Mutating a nanobody against a DUF4440 domain-containing protein

The target is a DUF4440 domain-containing protein from a Candidatus Aminicenantes bacterium.

Target sequence: MFRLGPFFLPLSLYLLTSTAHDLERAFLQNNASILARLFNPGAAIQVFLPEPISFSDILTAKQAQVFFERLLAAYPTLEFFIDTTFPFVPSRERWLIRARWSFTDKRQLRQHVVRIHFLVRLVNPNQRGKAGWKIIEMRAEKI

Starting nanobody, the first template (numbered sequentially, not by an antibody scheme): DVQLVESGGGLVQPGGSLRLSCAASESISRFNAMAWYRQGPGEQRELVAVIIFGDKKYYADSVKGRFTISRDNAKNMVYLLMSNLRPEDTAVYYCNRVYDDPWGQGTQVTVSS

Structure prediction before any mutation:
């Protein structure tokens, strides 16, 4: 836990912790509405998911919400575990959140495990109450 | 590591019922998913039933309507209630959480006239 003193962390890093918790809740609860709060309505989101999902496209925020609603209904999460967060060099306004996502194919009840990276960007950093990390890319690979 | 001990297996006639139990060494309330698997002779281990957040339950088509998974977090127990058993349900049954835990010894279920 990275909470040795909230007054010593920049607001951006505090918000990243909140974003990581929202990601965990979204997947563990199969709740795409929580995930959609991490989408920027004014920006596209790249999505790359391997077999069995086999999806690669660039989505609007609205398209991504619908996609994940359907996805998590068909492939419910068994476990979701964030194992690393780190800055995306060279920009300090971009971070990678790496997680292990295991899910089941509800139709065939088969287990799948992937490593998924969320590339997030801080938006509205100078607007009080409006700053937040938003997903710009989700990329998964089989493990 | 969570240690899981399966029990409640045995010999039963077709159409019979059996309740399997899984005792956990640690609190299971912190795990999102608990599952039952089975492995028949010469077969790969297959997922049979899973219970996840919100008491949501999913079953393999071969057991849907006949098996019920449940969990009792207060007792650290997971159960599999098996009804209308068929010879093809004959297998060693394993309880596990869906994440990097070692397998237990399992409990043998044999459905035979």
């Amino acid at each position: 836990m990275f909470r040795l003193g909230p007054f010593f962390l920049p607001l951006s890093l505090y918000l990243l912790t909140s974003t990581a918790h929202d990601l965990e809740r979204a997947f563990l609860q199969n709740n795409a509405s929580i995930l959609a709060r991490l989408f920027n309505p004014g920006a596209a989101i790249q999505v790359f998911l391997p077999e069995p999902i086999s999806f690669s496209d660039i989505l609007t925020a609205k398209q991504a919400q619908v996609f994940f609603e359907r996805l998590l209904a068909a492939y419910p999460t068994l476990e979701f575990f964030i194992d690393t967060t780190f800055p995306f060099v060279p920009s300090r306004e971009r971070w990678l959140i790496r997680a292990r996502w295991s899910f089941t194919d509800k139709r065939q009840l088969r287990q799948h495990v992937v490593r998924i990276h969320f590339l997030v960007r801080l938006v509205n950093p100078n607007q009080r109450g409006k700053a937040g990390w938003k997903i710009i890319e989700m990329r998964a690979e089989k493990i | 590591d969570v240690q899981l001990v399966e029990s409640g297996g045995g010999l039963v006639q077709p159409g019979g019922s059996l309740r399997l139990s899984c005792a956990a060494s640690e609190s299971i309330s912190r795990f999102n998913a608990m599952a039952w698997y089975r492995q028949g002779p010469g077969e790969q281990r297959e997922l049979v039933a899973v219970i996840i957040f919100g008491d949501k339950k999913y079953y393999a088509d071969s057991v849907k309507g006949r098996f019920t998974i449940s969990r009792d977090n207060a007792k650290n127990m997971v159960y599999l209630l098996m009804s209308n058993l068929r010879p093809e349900d004959t297998a060693v049954y394993y309880c596990n959480r869906v994440y990097d835990d070692p397998w237990g010894q399992g409990t043998q279920v044999t459905v035979s006239s």

All structures here are computed, so every effect on binding is a prediction rather than a measurement.

1. The mutation p.Tyr58Ala removes a CDR2 ring that rests against target Pro76 and Lys106. With this change, the binder is predicted to hold the target far less firmly. The mutant has no reliable binding pose, which suggests that a methyl group cannot replace the ring's broad contact with these loop residues.

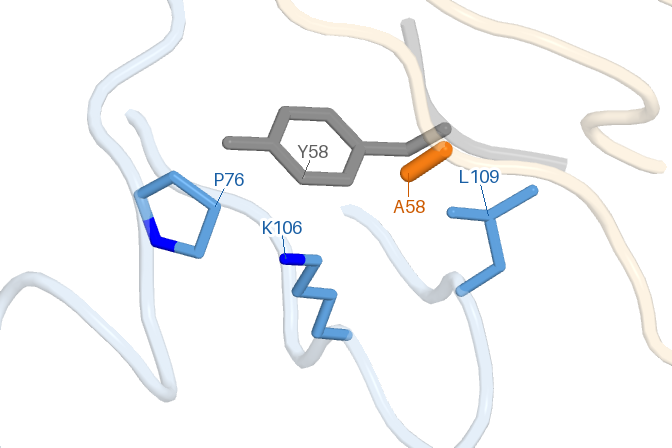
The p.Tyr58Ala site, with the old side chain in gray, the new one in orange, and target Pro76, Lys106 and Leu109 in blue. The close-ups each come from a single predicted structure, whose polar contacts are dashed; the text goes by what most predictions agree on, which may be fewer bonds.

2. In CDR1, p.Asn32Val replaces a residue that touches target Leu28, hydrogen-bonds to the backbone of target Leu78, and bonds through its own backbone to target Glu79. This mutant should bind much less tightly than the template. Its placement is uncertain, plausibly because valine's branched side chain cannot form hydrogen bonds.

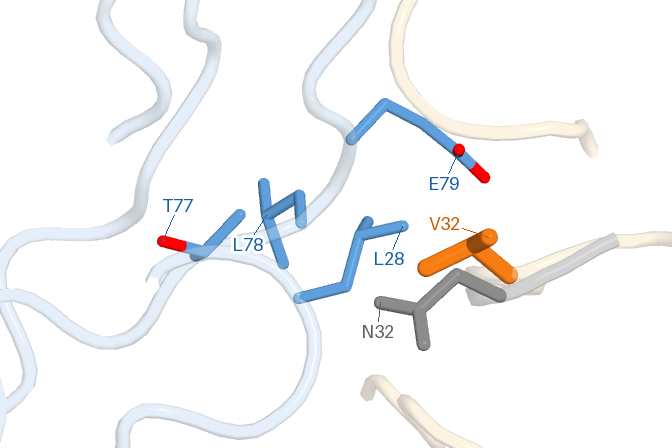
The p.Asn32Val mutant laid onto the template's pose, near target Leu28, Leu78 and Glu79.

3. The next mutant pairs p.Ile52Leu with p.Tyr99Ile. Ile52 in CDR2 grazes target Asn30, Pro76, Thr77 and Leu78, while Tyr99 in CDR3 lies against target Arg100. Following these mutations, predicted binding is sharply reduced. No dependable complex emerges, and the effects of the two changes cannot be separated.

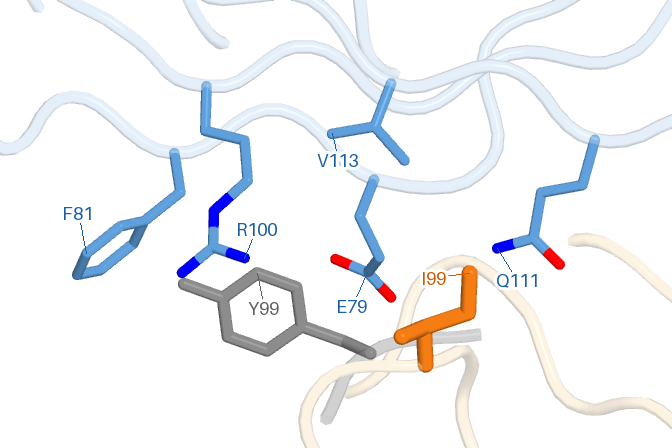
The p.Tyr99Ile site with target Glu79, Phe81 and Arg100.

4. Here p.Ala33Arg accompanies p.Tyr99Trp. Ala33 in CDR1 contacts target Leu78 and makes a backbone hydrogen bond to target Glu79; binder Tyr99 meets target Arg100. The mutant's computed affinity is far lower than the template's. Its contacts cannot be assigned, but arginine may be too long and polar for alanine's place beside a leucine.

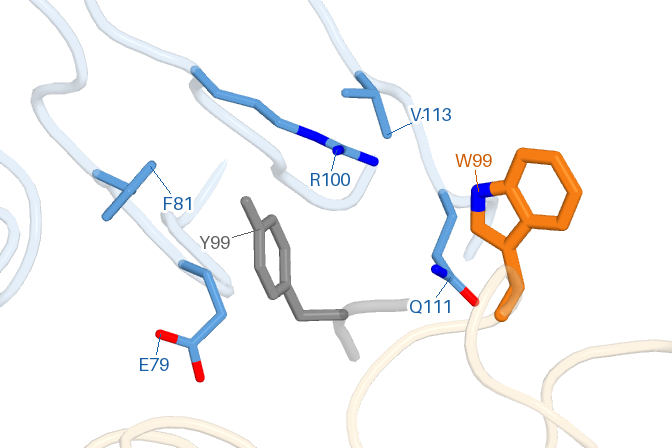
The p.Tyr99Trp site laid onto the template's pose, near target Glu79, Phe81 and Arg100.

5. The mutations p.Phe53Met and p.Asp100Asn alter a CDR2 ring touching target Gln29 and a CDR3 carboxylate salt-bridged to target Arg100. As far as predicted binding goes, the pair is roughly neutral, and the template is retained. Neither new residue keeps a stable contact, so both original interactions appear dispensable.

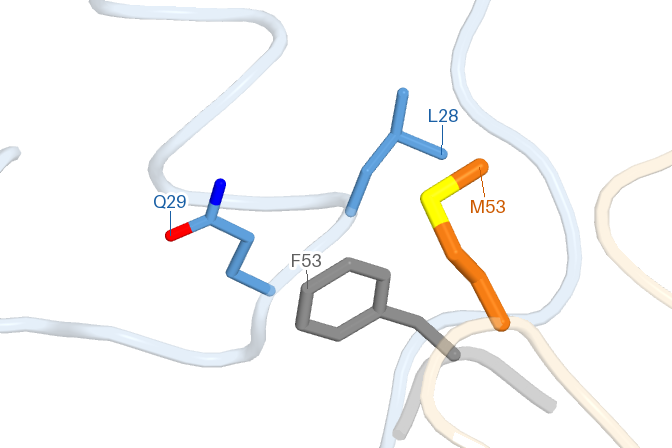
The p.Phe53Met site with target Leu28 and Gln29.

6. In this mutant, p.Asn32Leu replaces the amide bonded to the target's backbone, and p.Val98Glu replaces a CDR3 valine lying against target Leu78 and Gln111. With both, the binder is expected to grip the target much less firmly. No convincing pose results. A lost hydrogen bond, a charge beside the target's leucine, or both could be responsible.

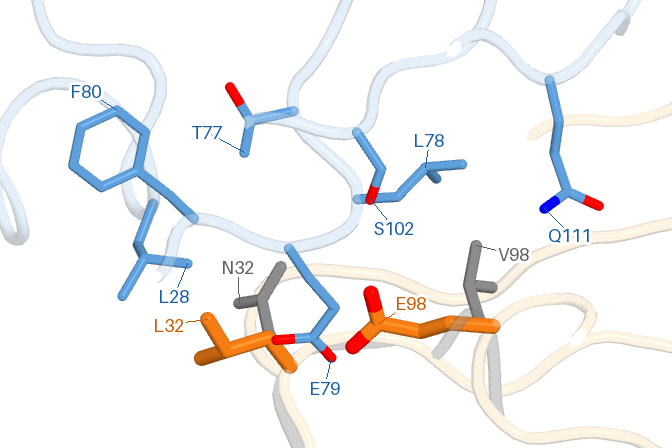
The p.Asn32Leu and p.Val98Glu sites laid onto the template's pose, near target Leu28, Leu78 and Gln111.

7. The mutations p.Val50Tyr and p.Tyr59Ile both fall in CDR2, where Val50 contacts target Leu78 and Tyr59 only brushes target Leu109. The double mutant should bind far less tightly than the template. It cannot be placed with confidence. Crowding by the new tyrosine is one possible cause, although neither mutation is tested alone.

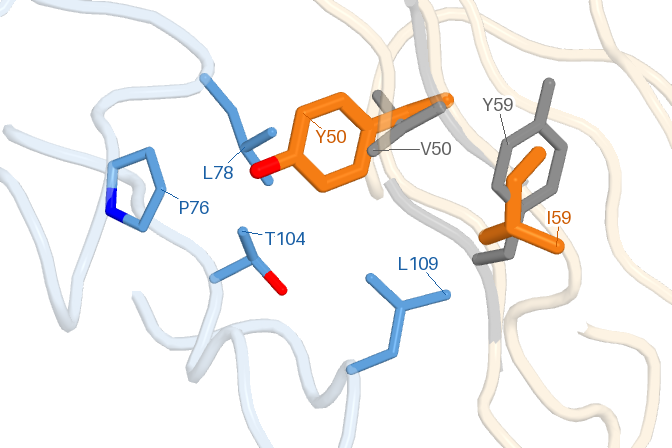
The p.Val50Tyr and p.Tyr59Ile sites laid onto the template's pose, near target Pro76, Leu78 and Leu109.

8. The mutation p.Asn32Lys puts a long, charged side chain where asparagine meets target Leu28 and the backbone of target Leu78. Following this change, modelled binding is greatly reduced. No trustworthy pose is found. Since lysine fares poorly, as valine does, the site probably depends on asparagine's compact hydrogen-bonding amide.

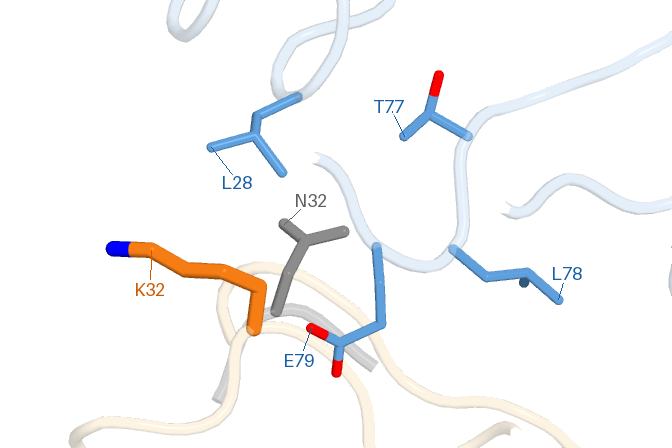
The p.Asn32Lys site with target Leu28, Thr77, Leu78 and Glu79.

9. Now p.Tyr99Trp is made alone, enlarging the ring that lies against target Arg100. Predicted affinity is similar to that of the template, which stays unchanged. Tryptophan reaches target Glu79 and Phe81 as well as Arg100, so wider contact need not bring a gain. Its tolerance here also points to p.Ala33Arg as the likely problem in mutant 4.

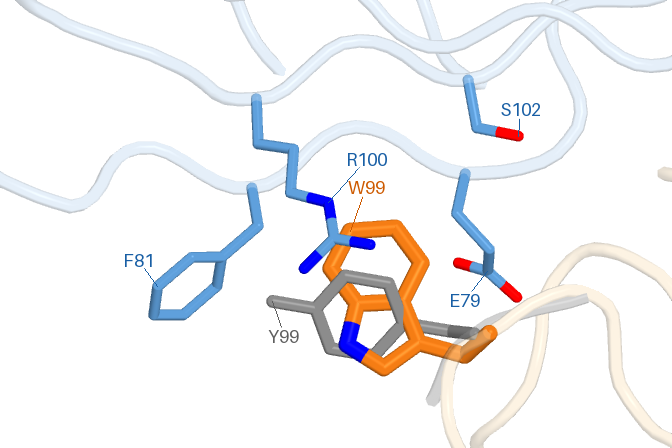
The p.Tyr99Trp site with target Glu79, Phe81, Arg100 and Ser102.

10. The pair p.Tyr59Ile and p.Tyr99Arg replaces two tyrosines, the first skimming target Leu109 and the second resting on target Arg100. For predicted binding, the combination is detrimental. Binder Ile59 keeps the same faint contact, while binder Arg99 finds no steady partner. Lost ring packing may contribute, but either mutation could account for the decline.

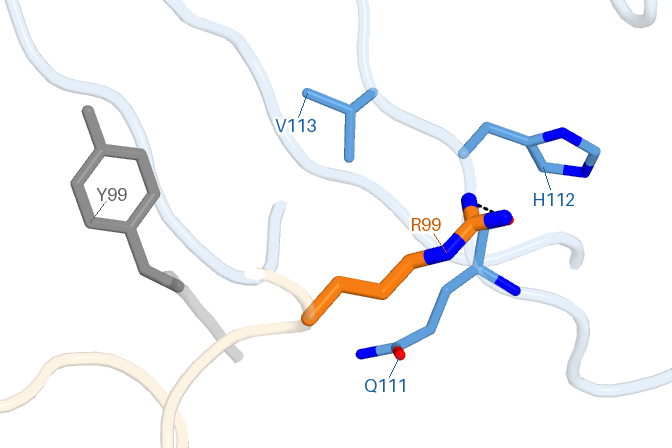
The p.Tyr99Arg site, with the template laid onto the mutant's pose, near target Gln111, His112 and Val113.

11. Next, p.Tyr99Arg is combined with p.Asp101Gly in CDR3. The tyrosine contacts target Arg100, whereas the aspartate has no lasting contact with the target. With these mutations, the binder is predicted to hold the target more firmly, and this mutant becomes the template. Binder Arg99 now lies against target Glu79 and forms a salt bridge with it, and binder Asn32 gains a hydrogen bond to the backbone of target Thr77. Glycine may let the loop position the arginine, or may remove a competing negative charge, but neither mutation can be credited alone.

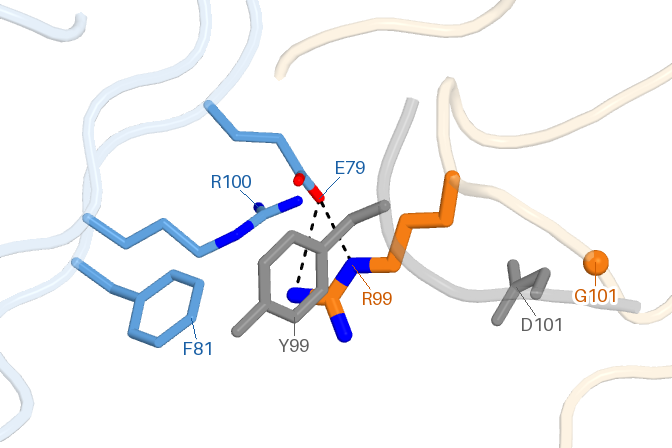
The p.Tyr99Arg and p.Asp101Gly sites with target Glu79, Phe81 and Arg100.

12. The mutation p.Val98Thr exchanges a methyl group for a hydroxyl. In the new template, Val98 touches target Leu78 and Gln111, and its backbone hydrogen-bonds to the latter. The mutant should bind more tightly than the template, and it is carried forward. Thr98 keeps the leucine contact and the backbone bond but no longer packs against target Gln111, which gains packing from the binder's framework residues Tyr37 and Leu47. A small, uncharged, branched side chain probably preserves the fit while allowing this rearrangement.

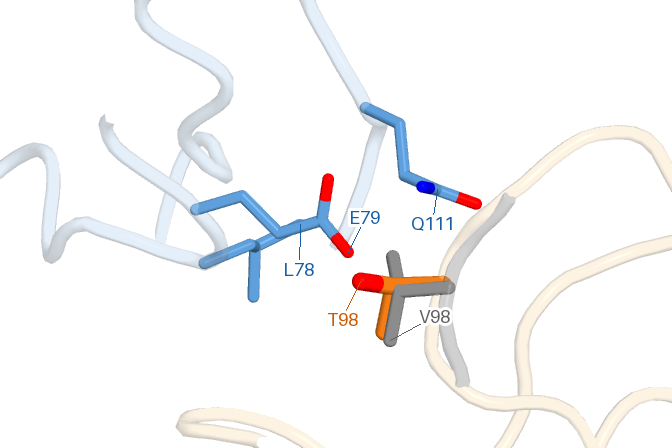
The p.Val98Thr site with target Leu78, Glu79 and Gln111.

13. The mutation p.Tyr58His substitutes a smaller ring for the one against target Pro76 and Lys106. Following this change, predicted binding is reduced, and the template stands. Histidine touches the same residues, so the contacts alone do not explain the loss. Its smaller, more polar surface may cover them less well.

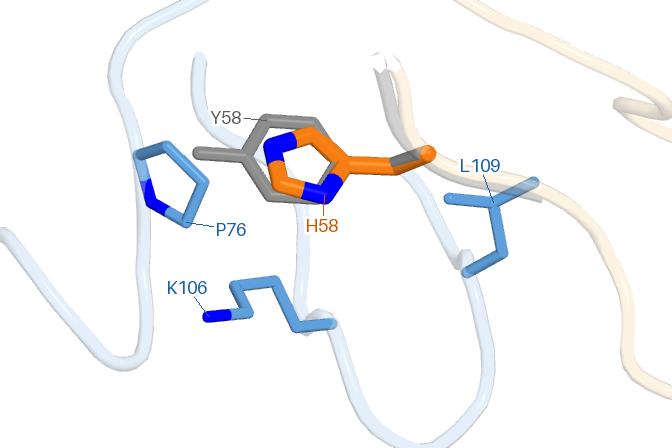
The p.Tyr58His site with target Pro76, Lys106 and Leu109.

14. Here p.Asn32Gln lengthens the side chain that touches target Leu28 and bonds to the backbone of target Thr77 and Leu78, while p.Tyr58Val removes the ring beside target Pro76 and Lys106. Expected affinity is far lower than the template's. No reliable pose remains. Both positions are sensitive to single mutations, so either change could contribute.

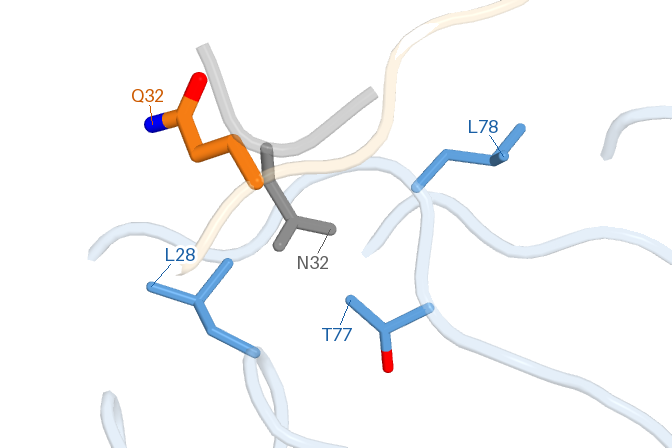
The p.Asn32Gln site with target Leu28, Thr77 and Leu78.

15. The mutations p.Tyr58Arg and p.Tyr59Phe alter neighboring tyrosines, one against target Pro76 and Lys106, the other just reaching target Leu109. As far as modelled binding goes, the pair is strongly detrimental and is not kept. The mutant's position on the target is unresolved. Loss of the binder's Tyr58 ring would fit the earlier results, although it is not isolated here.

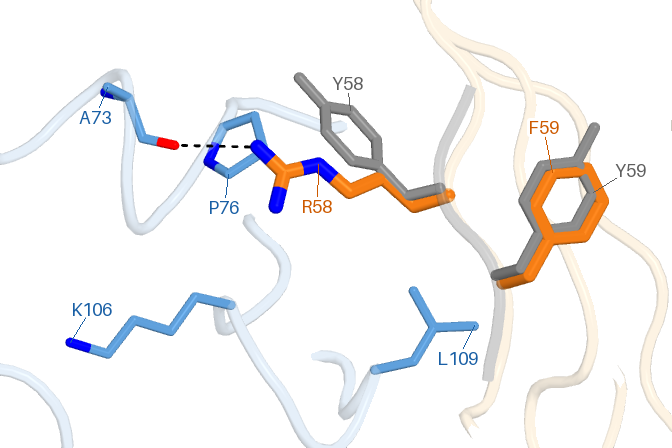
The p.Tyr58Arg and p.Tyr59Phe sites with target Pro76, Lys106 and Leu109.

The best design is mutant 12, which carries p.Val98Thr, p.Tyr99Arg and p.Asp101Gly. It is predicted to bind far better than the starting nanobody, and its interface is modelled with confidence.

Final sequence: DVQLVESGGGLVQPGGSLRLSCAASESISRFNAMAWYRQGPGEQRELVAVIIFGDKKYYADSVKGRFTISRDNAKNMVYLLMSNLRPEDTAVYYCNRTRDGPWGQGTQVTVSS

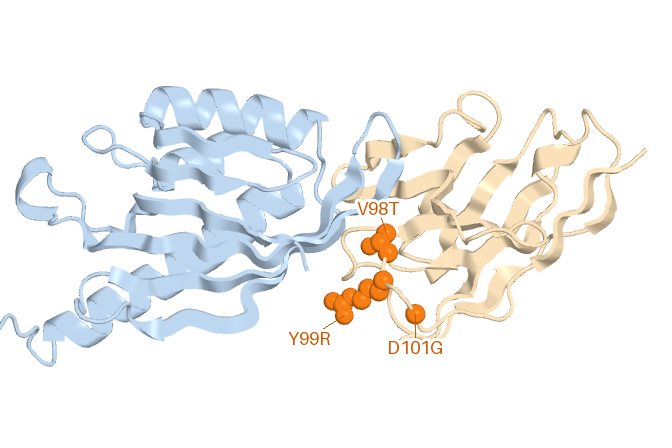
The final complex, with the target in pale blue, the binder in pale orange and the mutated side chains as orange spheres.

The predictions favor a binder that surrounds target Leu78 with compact side chains: Ala33, Val50 and Thr98. They also favor the short amide of binder Asn32, bonded to the backbone of target Thr77 and Leu78, and the full ring of binder Tyr58 against target Pro76 and Lys106. Framework Tyr37 and Leu47 add contact with target Gln111. In CDR3, the preferred combination is Gly101 with Arg99, which pairs with target Glu79 despite the nearby positive charge of target Arg100.

The binder's Phe53 and Asp100 appear more forgiving. The predictions argue against replacing its Asn32 or Tyr58 and against arginine at position 33. Less certainly, because the evidence comes only from double mutants, they also disfavor a bulky ring at binder position 50 and a negative charge at position 98.